User: The target is a four helix bundle protein from Pseudomonadota.

Target sequence: MERVSRATQHNHRKLLAWQEAMNLVESVYQIAARFPKDELFGLTAQLRRSAVSVPSNIAEGAGRNSSKELVQFLGIASGSLAELDTQLEIASRLGYVEVDAGVFQQASRVGQLLVALRRSLKNRIS

Starting binder sequence: SKEEKLKEIKKEAKNIVNKIVNYFLLAVQDLQLALDDAEEEDDEEGLENAEQDKEDIKEYLKKIKELLKELIEVLKKALQ

Folding the sequences together gives this model.
């Protein structure tokens, strides 16, 4: 009875970009938890907010009934990712994150998935 | 030193492996889009989109093949 309804409610969960963005959130929370305590309401909070925004905007776009709106929200997700990447760079320069930390590769991976997905969807709109 | 050289080779190999994983994920993402296009049961538009997805997947697989060759060359340095 409810199988079709649950599949419809989870459309964004099939997107690899969303799945990888969720993995990135987990990694960012783990890394930020090790920041100095005086960053709790500073860089730690900013990092976590930016990280959560990435999959949130992917999910928002996937919940719309328009490929145009999906592309728009993927653009917003890309912007949040750029903000997160900048904040990770700041954390690295301050010595909170090692320069070879895997989180940078994860962020790059999410970015590549978003760019490719947006490109593929734009081709379908026209 | 030999230890420093091996550390640098490991870093290079790790970077190549990460690129391979990224291309695999891109290929899987396009496969999902191709399956969605086939599920549309559309006429020409759905078939055109599926054909484009197939070409994108082929290109990603070609990149992976090239990166595997590059990885082999990097690993050969460690055996010297």
């Amino acid at each position: 009875m409810e199988r079709v309804s649950r599949a419809t409610q989870h459309n964004h969960r099939k997107l690899l970009a969303w799945q990888e963005a969720m993995n990135l959130v987990e990694s960012v929370y783990q890394i930020a938890a090790r920041f100095p305590k005086d960053e709790l309401f500073g860089l730690t909070a900013q990092l976590r907010r930016s990280a959560v925004s990435v999959p949130s905007n992917i999910a928002e776009g996937a919940g719309r009934n328009s490929s145009k709106e999906l592309v728009q929200f993927l653009g917003i997700a890309s912007g949040s990712l750029a903000e997160l990447d900048t904040q990770l760079e700041i954390a690295s320069r301050l010595g909170y994150v090692e320069v070879d930390a895997g989180v940078f590769q994860q962020a790059s991976r999410v970015g590549q998935l978003l760019v490719a997905l947006r490109r593929s969807l734009k081709n379908r709109i026209s | 030193s030999k230890e420093e050289k091996l550390k640098e080779i490991k870093k290079e190999a790790k970077n190549i492996v990460n690129k391979i994983v990224n291309y695999f994920l891109l290929a899987v993402q396009d496969l999902q889009l191709a399956l969605d296009d086939a599920e549309e049961e559309d006429d020409e538009e759905g078939l055109e989109n599926a054909e484009q997805d197939k070409e994108d997947i082929k290109e990603y697989l070609k990149k992976i093949k090239e990166l595997l060759k590059e990885l082999i060359e990097v690993l050969k340095k460690a055996l010297q």

Model: All structures and effects on binding here are computed from a model of the interface, not measured.

User: Does Leu25Val+Val28Phe leave binding intact?

Model: No, predicted binding is severely impaired. In the binder's first helix, Leu25 packs against target Glu20 and Arg109, and Val28 against target Leu16. The variant has no reliable placement on the target. Valine may reach too little, or phenylalanine may crowd its neighbor. The starting binder remains the working design.

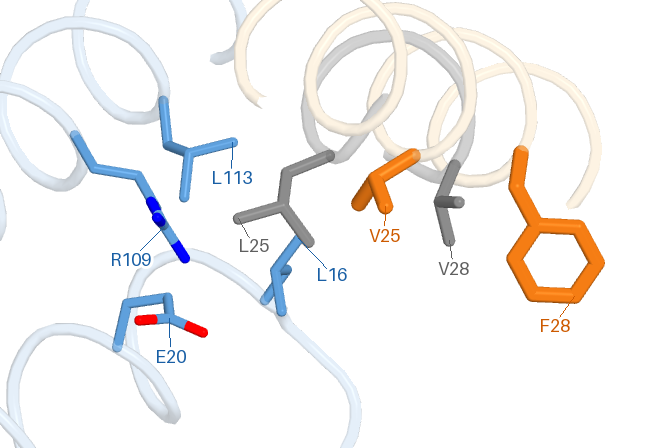
Leu25Val+Val28Phe near target Leu16, Glu20 and Arg109, with old side chains gray, new ones orange and target residues blue. These views use one predicted model apiece and draw its polar contacts as dashes; a bond that most other predictions lack is treated as absent in the text.

User: Does Asp30Ser+Asp56Trp weaken or strengthen binding?

Model: It strengthens predicted binding. Both aspartates only graze target Ser120. Ser30 makes no lasting contact, while Trp56, in the second helix, packs against target Arg119. An aromatic ring suits arginine's flat, charged end, though shedding negative charge could also contribute. Both mutations enter the working design.

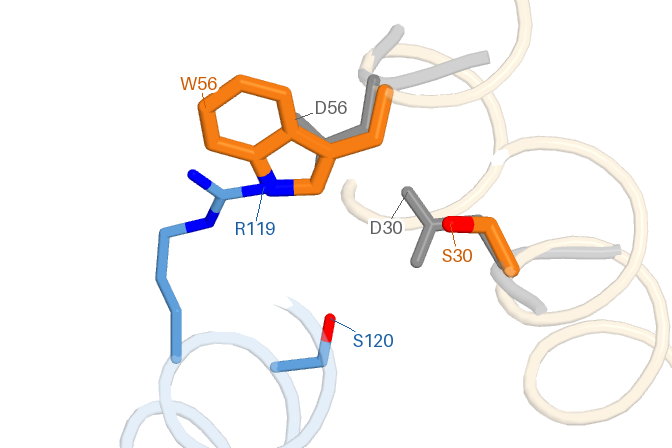
Asp30Ser+Asp56Trp beside target Arg119 and Ser120.

User: Good or bad for binding: Lys11Arg+Val28Lys?

Model: Neither, the prediction says. Binder position 11 stays off the target, and Lys28 rests on target Leu16 as valine does, presumably using its hydrocarbon stem. The working design is unchanged.

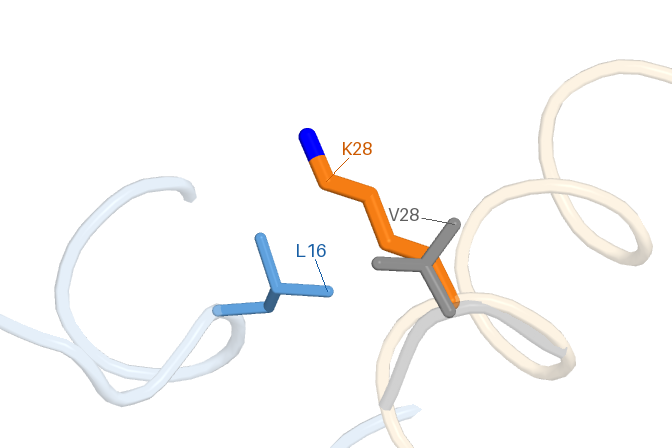
Val28Lys next to target Leu16.

User: Does Leu33Val+Glu45Asp disrupt association with the target?

Model: Yes, modelled association suffers. Binder Leu33 packs against target Leu117, which the shorter valine only brushes. Asp45 loses glutamate's faint contact with target Arg124 and Ser126, and binder Asp53 loses its salt bridge to Arg124. Thinner hydrophobic packing is a plausible cause, and neither mutation is kept.

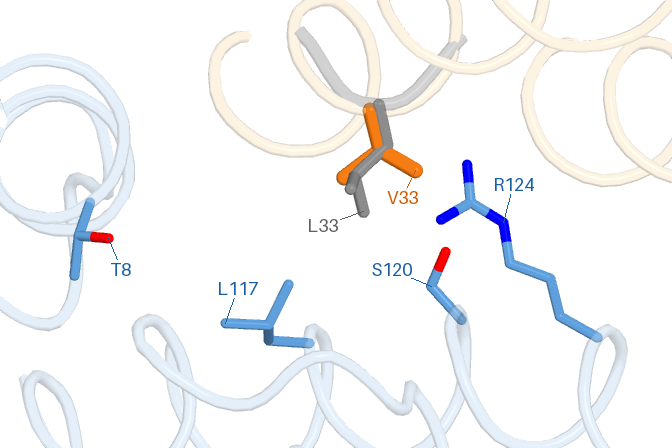
Leu33Val with target Leu117, Ser120 and Arg124.

User: I'm curious whether Gln29Glu+Asp43Asn holds the target more firmly than the working design does.

Model: No, far less firmly in the prediction, with no dependable bound arrangement, so it is dropped. Binder Gln29 hydrogen-bonds to the backbone of target Leu113 and packs against Leu113 and Leu117. Glutamate lacks the amide donor and would put a charge among leucines. That seems the likelier problem, since binder Asp43 sits in a loop without stable target contact.

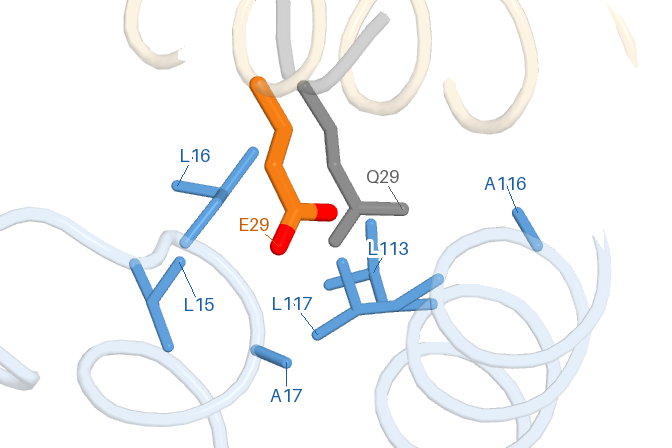
Gln29Glu among target Leu113, Ala116 and Leu117.

User: Does Gln32Leu+Leu33Lys leave the binder's affinity intact?

Model: No, predicted affinity drops sharply, and the model finds no convincing complex. Binder Gln32 has no consistent target contact, but Leu33 covers target Leu117. Lysine would bring positive charge to that greasy spot, near target Arg124, which may explain the loss. The working design stands.

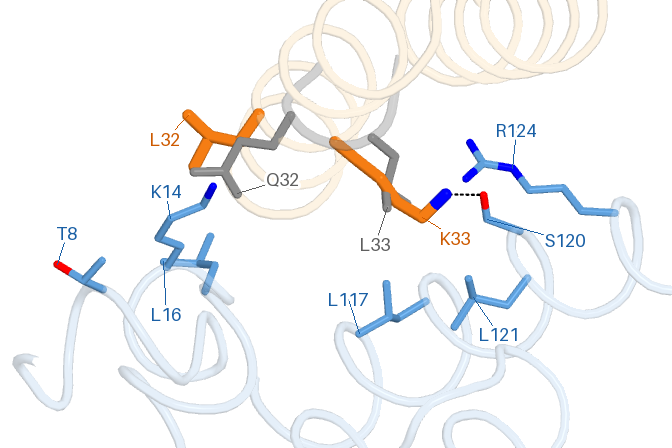
Gln32Leu+Leu33Lys near target Leu16, Leu117 and Arg124.

User: Does binding survive Gln29Phe+Asp36Tyr?

Model: No, it is predicted to be badly impaired, with no settled docking. Phenylalanine cannot make binder Gln29's hydrogen bond to the target backbone, and tyrosine replaces an aspartate that hydrogen-bonds to target Ser5. Either ring could also be too bulky. Both are discarded.

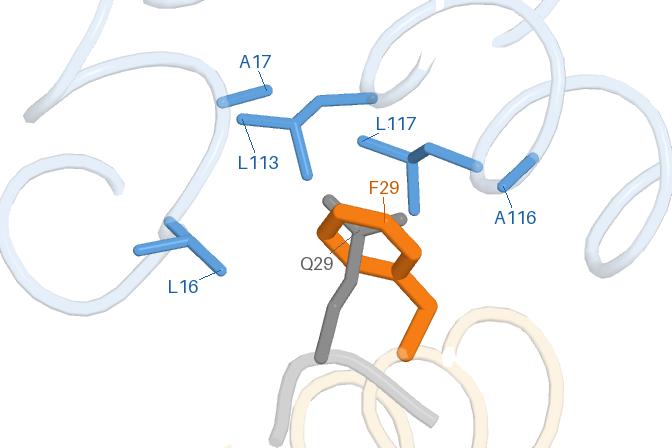
Gln29Phe among target Leu16, Leu113 and Leu117.

User: Is binding weaker or stronger with Asn18Tyr+Leu26Tyr?

Model: Much weaker, as computed. In the working design, Asn18 lightly touches target Gln105 and Arg109, and Leu26 packs against target Leu113. The variant has no trustworthy position and is set aside. Tyrosine may overfill the space between the helices, though which one matters is unclear.

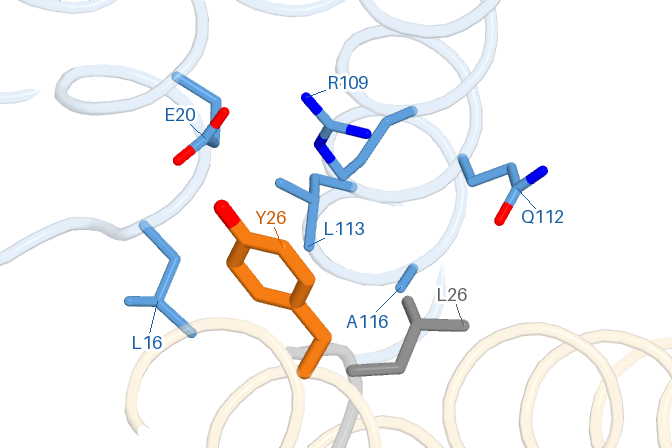
Leu26Tyr facing target Arg109, Gln112 and Leu113.

User: Is Glu40Leu+Asn49Leu good or bad for binding?

Model: Very bad in the model, which cannot place the binder with confidence. Binder Glu40 grazes target Arg3, and Asn49 lies against target Arg124. Leucines remove polar partners near these arginines, but such modest contacts don't readily explain so large a loss. Neither is retained.

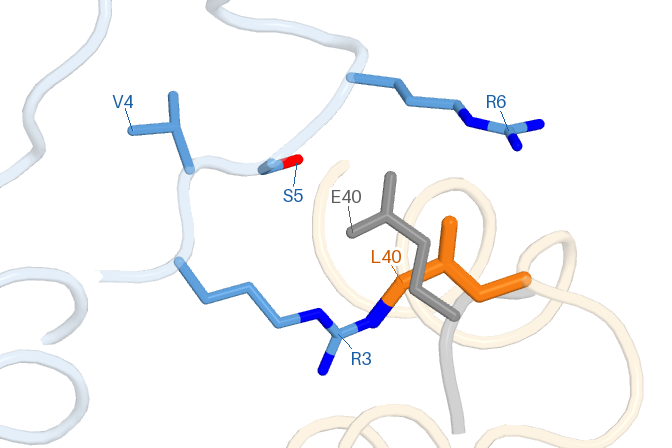
Glu40Leu near target Arg3, Val4, Ser5 and Arg6.

User: Does Asp53Ser+Trp56Met disrupt the association?

Model: No, predicted association is about the same. Ser53 gives up the salt bridge to target Arg124, Met56 loses the packing on target Arg119, and binder Tyr60 no longer hydrogen-bonds to Arg119. The contacts don't explain the steady result, but these interactions appear dispensable here. The working design keeps Asp53 and Trp56.

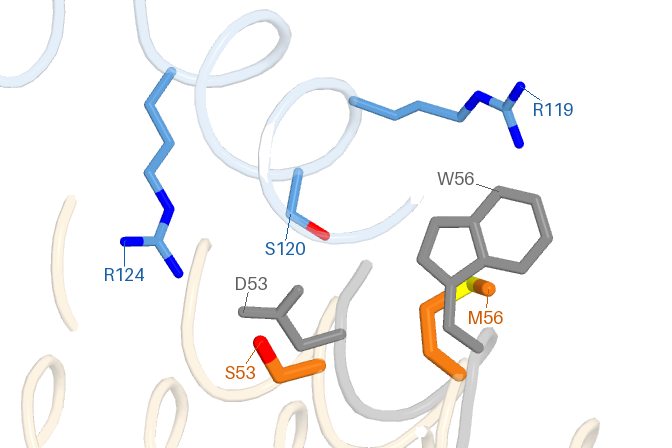
Asp53Ser+Trp56Met opposite target Arg119, Ser120 and Arg124.

User: I'd like to know whether Asp36Met+Trp56Glu binds more firmly than the working design.

Model: No, just about as firmly, by prediction. Met36 loses the bond to target Ser5 and brushes Leu15, while Glu56 trades packing on target Arg119 for a hydrogen bond to Ser120. Binder Gln32 gains bonds to the target backbone at Lys14 and Leu16, while binder Asn22, Leu25 and Tyr60 lose or exchange contacts. Gains may offset losses, and the variant is not adopted.

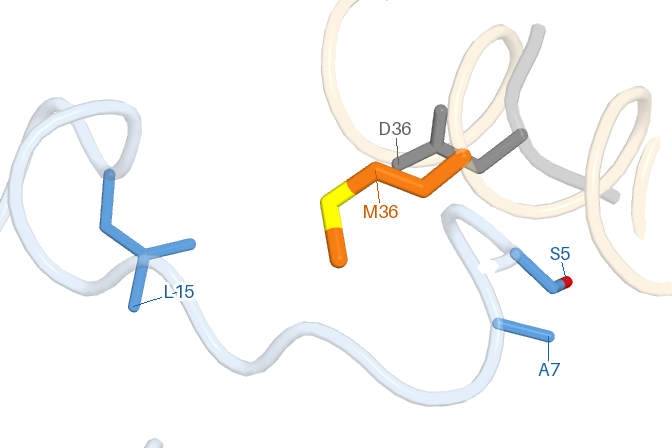
Asp36Met near target Ser5, Ala7 and Leu15.

User: Is affinity unchanged by Val28Lys+Gln52Phe?

Model: No, predicted affinity rises greatly. Lys28 keeps the contact with target Leu16. Where Gln52 only skims target Asn123, Phe52 lies across Arg119, Ser120 and Asn123. Binder Asn49 and Asp53 gain hydrogen bonds to target Asn123 and Ser120 respectively, and binder Leu26 reaches target Gln112. Since Val28Lys appeared in a neutral variant, the ring's broad packing is the likelier source. Both join the working design.

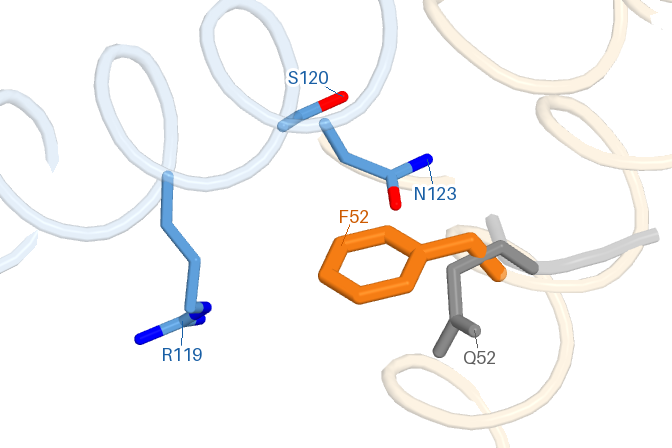
Gln52Phe beside target Arg119, Ser120 and Asn123.

User: Does Lys11Arg+Leu33Met leave binding intact?

Model: Yes, predicted binding is essentially untouched. Arg11 stays clear of the target. Met33 preserves leucine's packing on target Leu117 and extends to Leu121 and Arg124, although its backbone bond to Arg124 is absent and binder Phe52 slips off target Ser120. A flexible hydrophobic chain seems acceptable here, but the working design stays as it is.

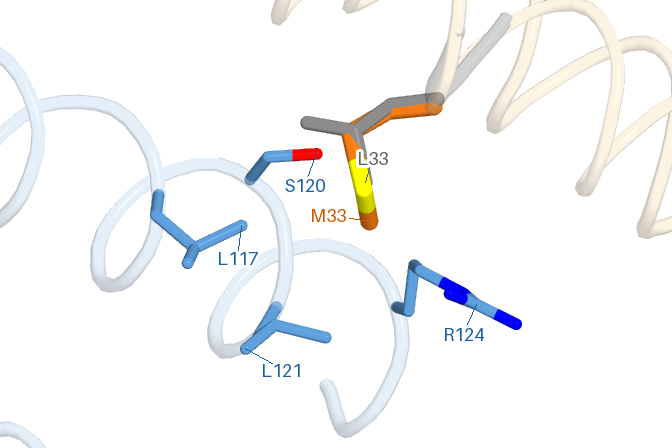
Leu33Met with target Leu117, Leu121 and Arg124.

User: Does Leu33Phe+Glu45Arg strengthen binding or weaken it?

Model: It weakens predicted binding greatly, leaving no credible bound structure. A rigid ring may not fit where binder Leu33 meets target Leu117. Binder Glu45 has no persistent contact, but reversing its charge could repel target Arg124. Neither carries forward.

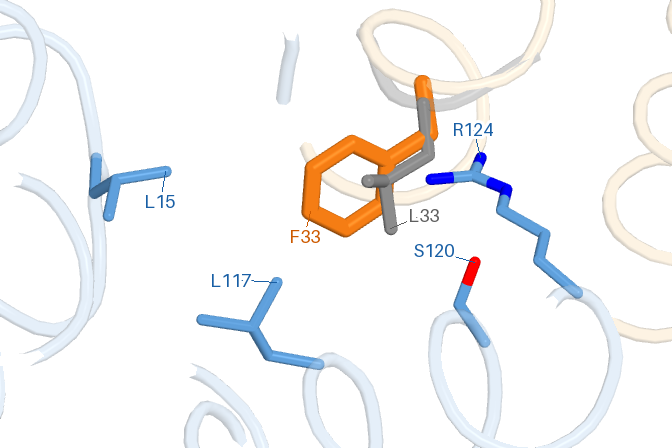
Leu33Phe near target Leu15, Leu117 and Arg124.

User: Good or bad for binding: Leu33Met+Lys65Pro?

Model: Bad, according to the prediction, so it is left out. Met33 still covers target Leu117 and adds Leu121, and binder position 65 touches the target neither before nor after. Yet binder Leu25 leaves target Glu20, and binder Asn18 switches its hydrogen bond from target Gln105 to Arg109. With methionine tolerated earlier, proline distorting the second helix is the likelier cause.

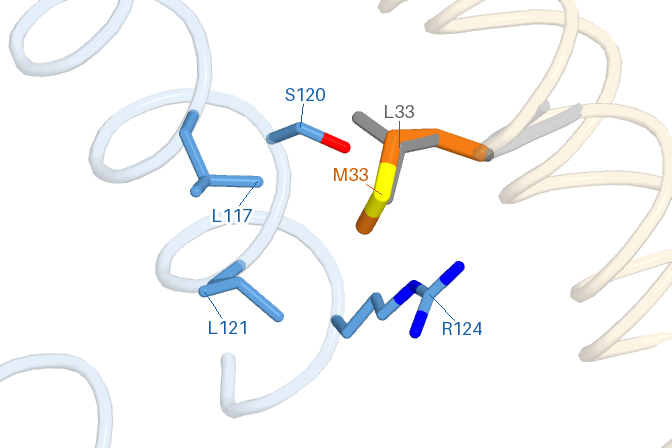
Leu33Met beside target Leu117, Ser120, Leu121 and Arg124.

User: Does Lys11Arg+Ala34Ile disrupt association?

Model: No, modelled association improves, and both mutations enter the working design. Arg11 still makes no stable contact. Ile34 just reaches target Arg124, which alanine does not, while binder Asn49 loses its bond to target Asn123. Earlier variants with Lys11Arg were neutral, hinting at isoleucine, but the contacts don't account for the gain.

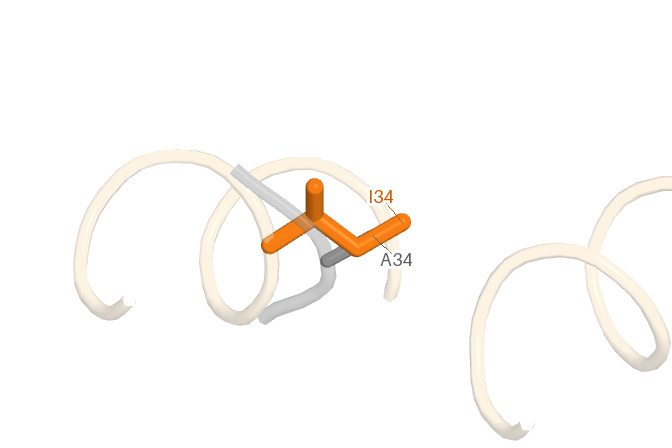
Ala34Ile, with no target residue close enough to be drawn.

User: I wonder whether Asn49Leu+Phe52Lys holds the target more firmly than the working design.

Model: No, less firmly, as modelled. Leu49 packs against target Arg124 much as asparagine does. Lys52 only grazes target Asn123, giving up the ring's packing there and on Arg119, whose charge may repel it. New contacts from binder Val21 to target Arg109 and binder Trp56 to target Ser120 apparently don't compensate. Both mutations are rejected.

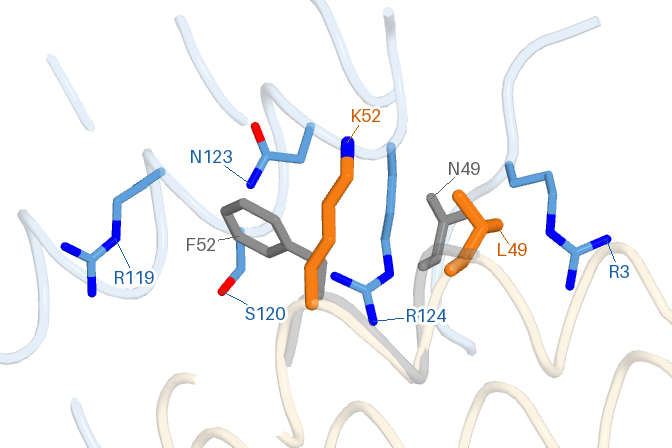
Asn49Leu+Phe52Lys opposite target Arg119, Asn123 and Arg124.

User: Which design is best overall?

Model: The one carrying Lys11Arg+Val28Lys+Asp30Ser+Ala34Ile+Gln52Phe+Asp56Trp. It is predicted to bind far better than the start, with a confidently modelled interface.

Final sequence: SKEEKLKEIKREAKNIVNKIVNYFLLAKQSLQLILDDAEEEDDEEGLENAEFDKEWIKEYLKKIKELLKELIEVLKKALQ

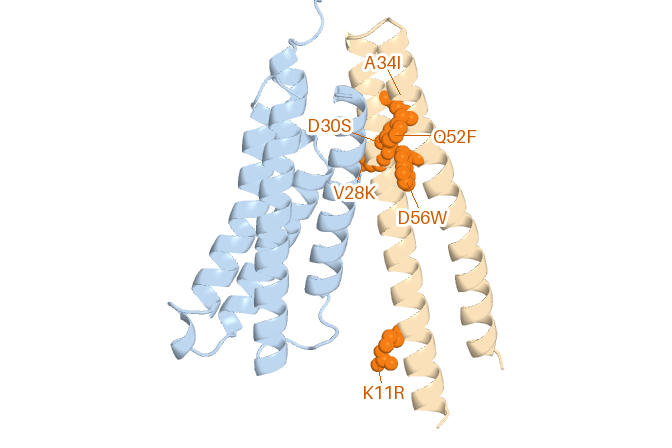
The whole final complex, with the target pale blue, the binder pale orange and side chains that differ from the start as orange spheres.

User: What does this target want from a binder?

Model: The predictions favor a first helix with leucines at 25, 26 and 33, packing against target Glu20, Arg109, Leu113 and Leu117, and Gln29 bonding to the backbone of target Leu113. Methionine can serve at 33, and valine or lysine at 28. Binder Asn15, Asn18 and Asn22 supply hydrogen bonds to target Gln105 and Arg109.

On the second helix, they favor an aromatic ring at 52 against target Arg119 and Asn123. Binder Trp56 and Tyr60 also engage Arg119, and Asp37 and Asp53 pair with target Arg124, though positions 53 and 56 tolerate substitution.

Since mutations come in pairs, individual blame is inferred. Still, the predictions argue against rings at binder positions 26, 28, 29 and 33, shortening Leu25 or Leu33, charge at 29 or 33, lysine at 52, and proline within a helix.